User: The target is the sulfurtransferase TusA from Hyphomicrobiales: MTDAPPVLDLSGLKCPLPVLRTRKALRGLEPGAQLTVLCTDPVSVIDIPHLVTQEGDRLVSQGRDEGVFRFTIEKGGA

The starting antibody Fv, numbered sequentially along each chain, is: VH: QVQLVQSGGGVVQPGRSLKLSCLASGYTFTDDPMNWVKQRPGRGLEWIGRINPKYLVIHYNQDFKDRFTISRDKSKNTLYLQMNSLRPEDTAVYYCAREDDDGLVDWGQGTLVTVSS VL: DIQMTQSPSTLSASVGDRVTITCKASENIDDDVSWYQQKPGKAPKLLIYGASTLQTGVPSRFSGSGSGTDFTLTISSLQPDDFATYYCGQGLLIPYTFGQGTKVEVK

Predicted complex (target, then binder):
């Protein structure tokens, strides 16, 4: 059985909370696991990809729909 | 100061529908996500779903996704749970709860729904 | 989905006892655990969030600890008002999940 990636819904939260919450969630993941993050703060378009790079993880995809930004992140190996 | 006042429950026959309401006051309604939680008699808490009232980002527990719909009316500061095709196992108390960074910080008083066969 | 497993399911205790309830998450959730108290006929009430931070108005005899997957709620000296059912819950990842509950009852 295959589970969809867990979702971290940060809609409505503003800087710095989206980065802080995303970092928290990423550090709880096993290498290779994926996480979907939803944001509405426009700063997140810059901050989330930057965080992903800082953590050594991979940004699998990103998108936008009606003011909601979506990021799919894969946890890198330590 | 925050209050969540629930209404809309009652006794219904299987296969019928009900719409539950949760009236919010004491804070800016669109600032915080809202959740619905089910509790069957003598049982634990079961999360139904969550809505961000500003952005209409809605998530459901898969067990309820096909029959239950969460919505809101910003002008009335009211959260709704539309329950369709009701079954005897839907007999429960239904809570609305306001979410902030700390968790589910404010809860409504609960609404009893009884589905009698 | 993250499963939250509480133990024990039922706990018999006397006023003055130290009570410990545990909650285990199926995945690392860091400290994103909340504890709720519920009395019969009442809505749940948030006691502790972030695994260890007391909500405003909660007596200091309540404490929480843990991180990762293992979490503990402790009542240092049980009072008559503390006989209730306790739930842990995680609200980090969708779907949100609760433990099955621990009923603390009179011995």

Expert: All structures and outcomes here are predicted, and none is measured.

User: Heavy Asp101 grazes target Arg21, and light Gly91 has no steady contact. Is heavy Asp101Asn/light Gly91Arg predicted to outperform the starting template?

Expert: No, they perform alike, so the template stays. Asn101 packs against target Leu17, while Arg91 makes a backbone hydrogen bond with target Arg21 but brings a like charge near it. Light Asp32 also loses its salt bridge to target Lys24. Gains and losses may cancel.

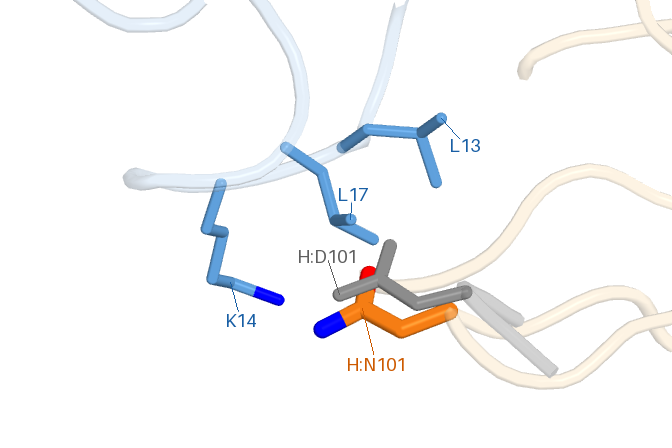
Heavy Asp101Asn near target Leu13, Lys14 and Leu17, with the old binder overlaid on the new pose: old side chain gray, new orange, target blue. Each close-up shows one of several predicted models, with close polar atoms joined by dashes; the text goes by what most predictions agree on, which may be fewer bonds.

User: Heavy Asn52 hydrogen-bonds to target Ser11, including its backbone. Is Asn52His predicted to be better, worse or tied?

Expert: Better, and it becomes the template. His52 packs against Ser11 without those hydrogen bonds. A ring may fit this spot better than an amide.

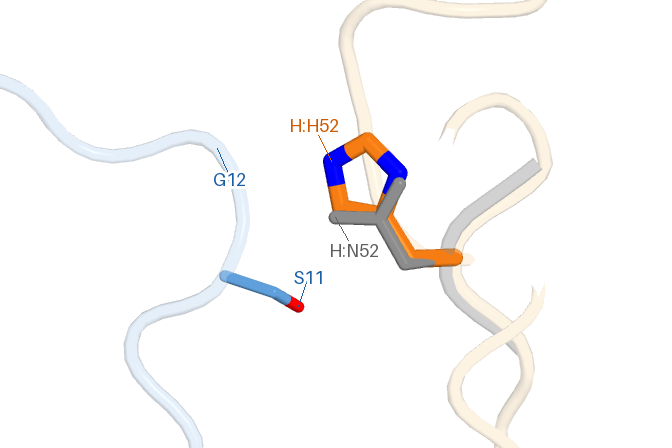
Heavy Asn52His with target Ser11 and Gly12.

User: Heavy Asp101 now forms a salt bridge with target Arg21, and light Gly91 still lacks steady contact. Would heavy Asp101His/light Gly91Ile be preferred over the template?

Expert: Yes, it is predicted to bind better, and both swaps carry forward. His101 packs against target Leu17 and makes a backbone hydrogen bond with Arg21, while Ile91 has no steady contact. The added packing may help, but neither swap can be credited alone.

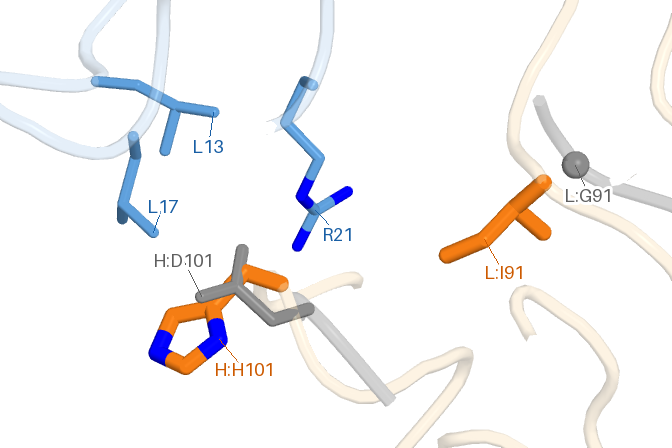
Heavy Asp101His/light Gly91Ile with target Leu13, Leu17 and Arg21.

User: Light Asp31 forms a salt bridge with target Lys24. Does predicted binding rise after Asp31Trp?

Expert: No, it falls sharply. Trp31 finds no steady contact, and heavy His101 loses its packing on target Leu17. A bulky neutral ring probably cannot replace the charge pairing.

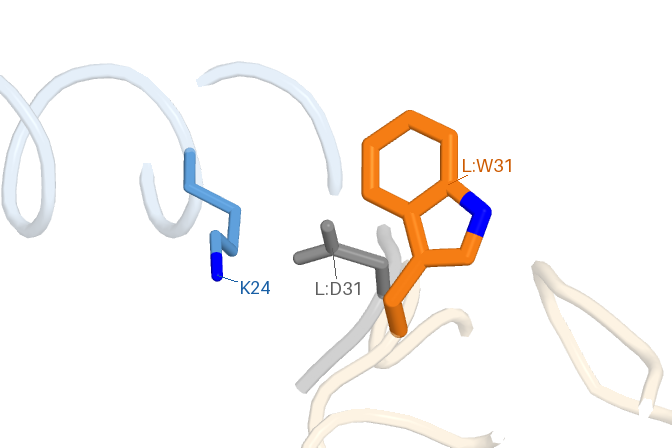
Light Asp31Trp with target Lys24.

User: Light Ile94 packs against target Val7, and their backbones share a hydrogen bond. What is the predicted effect of Ile94Phe?

Expert: Strongly negative, and the design cannot be placed reliably on the target. Isoleucine favors an extended backbone, which may suit pairing with this strand, and a larger ring may crowd it.

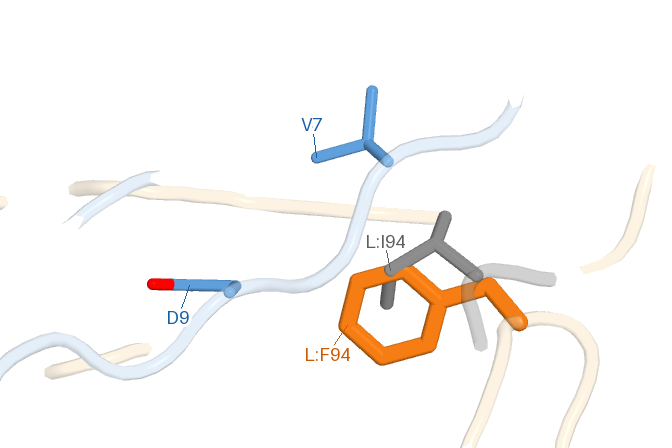
Light Ile94Phe with target Val7 and Asp9.

User: Next door, light Leu93 rests against target Leu8. Is Leu93Gly expected to outperform the template?

Expert: No, it underperforms by a wide margin, and its pose is uncertain. Glycine presumably gives up the hydrophobic contact and loosens the loop.

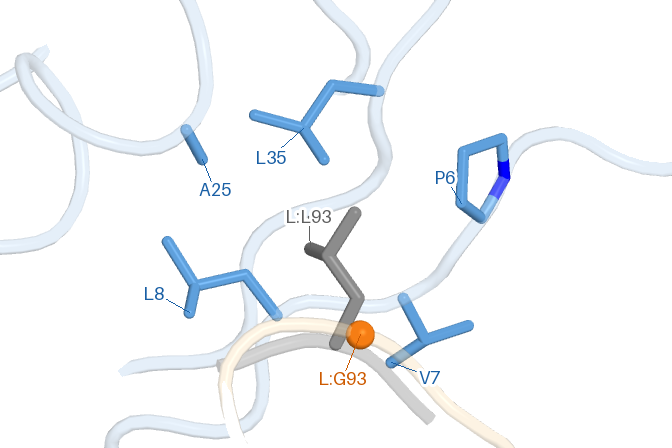
Light Leu93Gly, overlaid on the template's pose, with target Pro6, Val7, Leu8, Ala25 and Leu35.

User: Heavy His59 packs against target Asp9 and hydrogen-bonds to it. How would you tag the prediction for His59Ile: better, worse or tie?

Expert: Far worse. Ile59 keeps the packing but loses the hydrogen bond, which suggests that the carboxylate needs a well-placed polar partner.

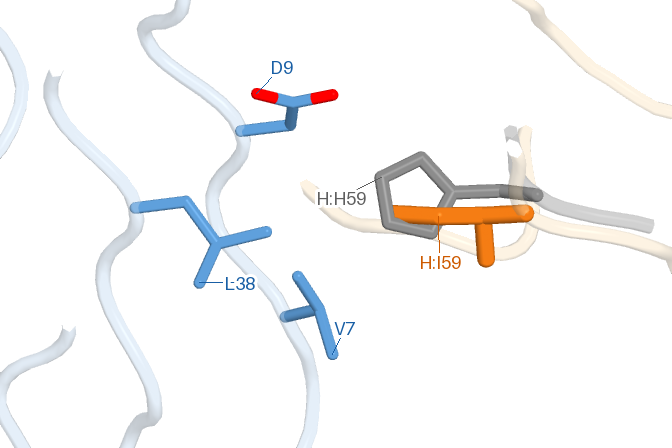
Heavy His59Ile with target Val7, Asp9 and Leu38.

User: Light Asp32 lightly brushes target Arg21 and Lys24. Would Asp32Arg be preferred for engaging the target?

Expert: No, the template is predicted to bind far better, and the variant has no dependable pose. The swap likely trades attraction to these basic helix residues for repulsion.

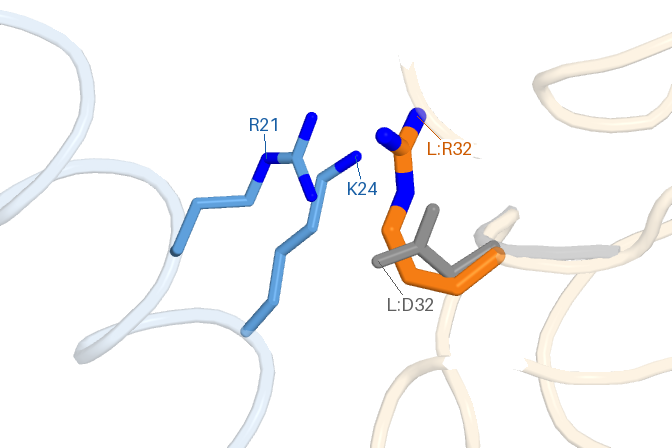
Light Asp32Arg, overlaid on the template's pose, with target Arg21 and Lys24.

User: Heavy Tyr55 lies against target Gly12 and Thr40. Does modelled binding rise with Tyr55Ser?

Expert: No, it drops steeply, and the binding position becomes uncertain. Serine is probably too small to cover the loop surface that the ring spans.

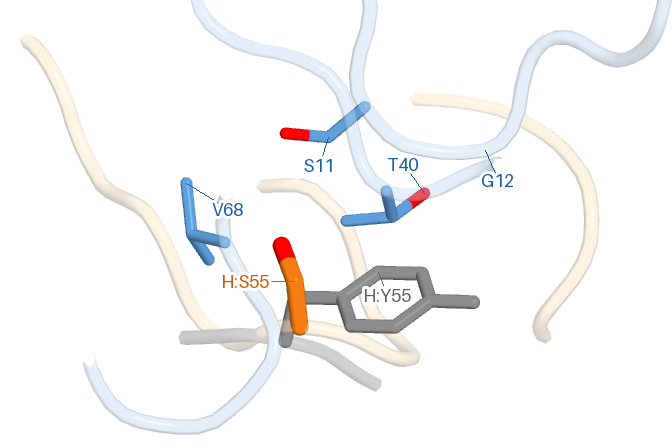
Heavy Tyr55Ser with target Ser11, Gly12, Thr40 and Val68.

User: Light Asp30 packs against target Lys24. What is the computed effect of Asp30Asn?

Expert: Positive, so this design is the new template. Asn30 keeps the packing and adds a hydrogen bond to the Lys24 backbone. Unlike aspartate, its amide can donate to a carbonyl, which may explain the gain.

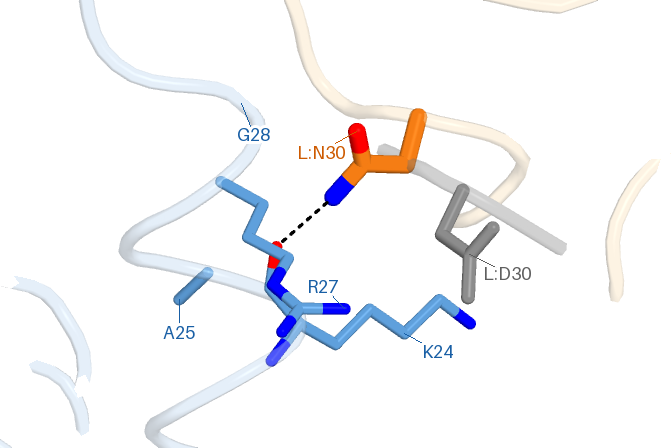
Light Asp30Asn with target Lys24, Ala25, Arg27 and Gly28.

User: Light Leu92 packs against target Leu8. Is Leu92Gly predicted to outperform the template?

Expert: Yes, it outperforms, and the swap is kept. Gly92 only skims target Val7 and Leu8, so the contacts do not explain the improvement. Removing bulk might let the loop settle more comfortably.

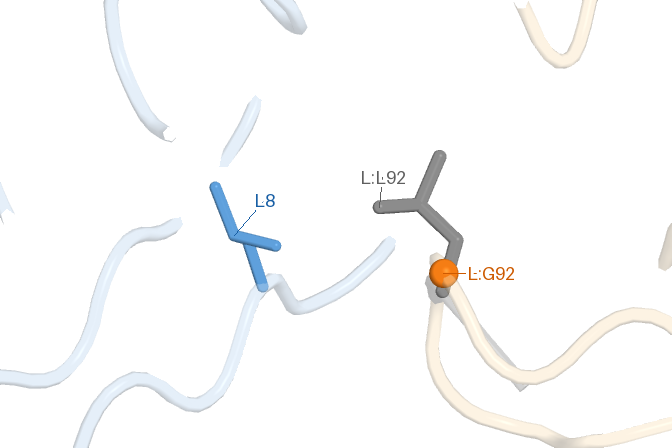
Light Leu92Gly with target Leu8.

User: Heavy Arg50 packs against target Asp9 and forms a salt bridge with it. Is the prediction for Arg50Tyr better, worse or a tie?

Expert: Much worse. Tyr50 still packs there and hydrogen-bonds to Asp9, but a neutral hydroxyl seems a poor substitute for a positive charge.

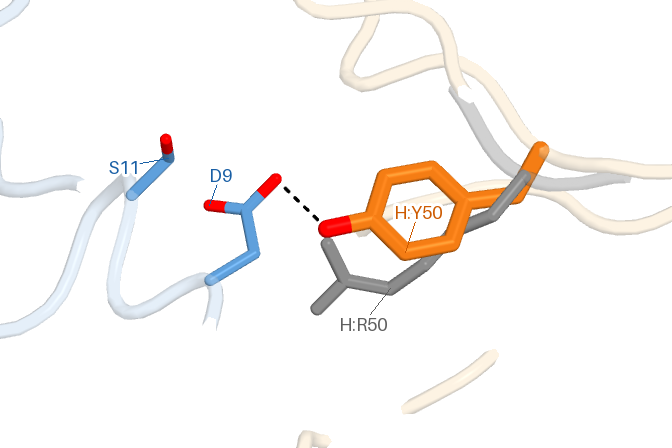
Heavy Arg50Tyr with target Asp9 and Ser11.

User: Heavy Tyr55 covers target Gly12 and Thr40, and light Leu93 now touches target Pro6 and Leu8. Would heavy Tyr55Ile/light Leu93Ile be preferred over the template?

Expert: No, the template is expected to bind much better. Ile93 keeps the same partners, while Ile55 packs against target Ser11 and Thr40, leaving Gly12. Heavy His52 also loses contact with Ser11. Removing the ring is a plausible cause, as with serine, but the two swaps cannot be separated.

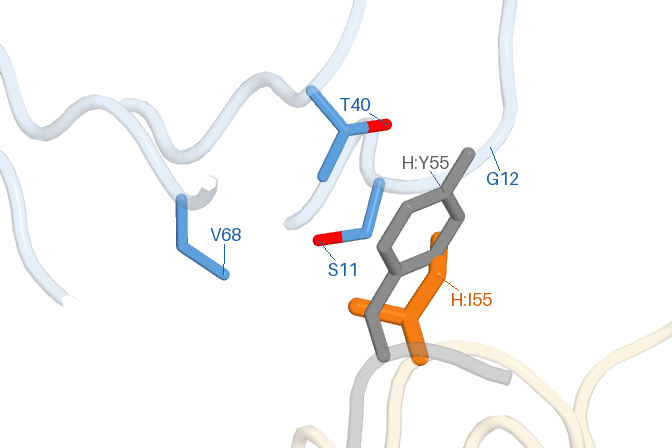
Heavy Tyr55Ile with target Ser11, Gly12, Thr40 and Val68.

User: Light Asp32 now forms a salt bridge with target Lys24, while light Leu93 sits against target Pro6 and Leu8. Does predicted binding rise after Asp32Met/Leu93Gly?

Expert: No, it falls a long way, and no trustworthy pose emerges. The design removes both a charge and a hydrophobic side chain. Leu93Gly alone is very damaging in an earlier template, so methionine's share is unclear.

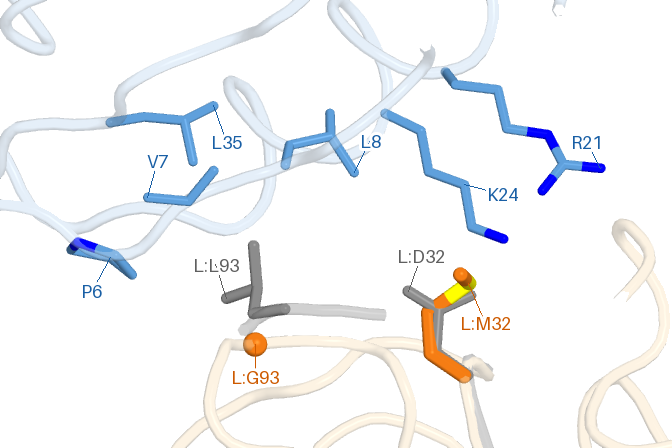
Light Asp32Met/Leu93Gly, overlaid on the template's pose, with target Pro6, Val7, Leu8, Arg21, Lys24 and Leu35.

User: Heavy His59 still packs against and hydrogen-bonds to target Asp9. What is the predicted effect of His59Lys?

Expert: Strongly negative, with the pose left in doubt. Lysine could in principle pair with aspartate, but it is flexible and would add positive charge near heavy Arg50. Taken with the isoleucine result, this suggests that histidine's shape and hydrogen-bond geometry matter together.

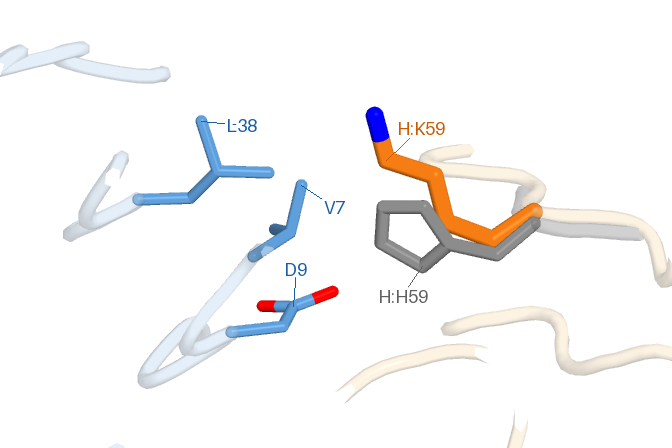
Heavy His59Lys, overlaid on the template's pose, with target Val7, Asp9 and Leu38.

User: Which design is best overall?

Expert: The one carrying heavy Asn52His/Asp101His and light Asp30Asn/Gly91Ile/Leu92Gly. It is predicted to bind far better than the start, with a confidently modelled interface.

Its sequence is: VH: QVQLVQSGGGVVQPGRSLKLSCLASGYTFTDDPMNWVKQRPGRGLEWIGRIHPKYLVIHYNQDFKDRFTISRDKSKNTLYLQMNSLRPEDTAVYYCAREDHDGLVDWGQGTLVTVSS VL: DIQMTQSPSTLSASVGDRVTITCKASENINDDVSWYQQKPGKAPKLLIYGASTLQTGVPSRFSGSGSGTDFTLTISSLQPDDFATYYCGQIGLIPYTFGQGTKVEVK

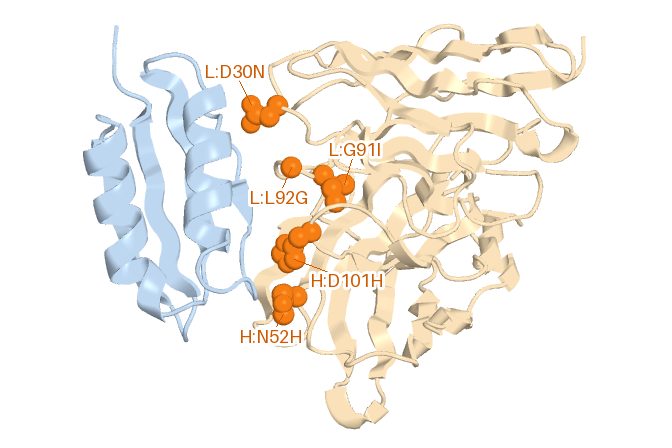
The whole final complex, with the target pale blue, the binder pale orange and the side chains that differ from the start as orange spheres.

User: What does this target want from a binder?

Expert: Around target Asp9, the predictions favor a positive charge at heavy Arg50 and a hydrogen-bonding ring at heavy His59. On the neighboring loop surface they favor rings too: heavy His52 against target Ser11, and heavy Tyr55 over target Gly12 and Thr40.

Along target Pro6, Val7 and Leu8, they favor aliphatic packing from light Leu93 and Ile94, with backbone pairing at Ile94 and glycine at light position 92.

At the basic helix, they favor acids: light Asp31 and Asp32 for target Lys24, and heavy Asp102, which pairs with target Arg21 in the final model. Light Asn30 supplies a neutral amide for the Lys24 backbone. Heavy His101, which ends up against target Leu13 and Arg21, is supported only together with light Ile91.

The predictions argue against removing the charge at heavy Arg50 or light Asp31, reversing it at light Asp32, replacing heavy His59 with isoleucine or lysine, shrinking heavy Tyr55 or light Leu93, and putting a bulky ring in place of light Ile94.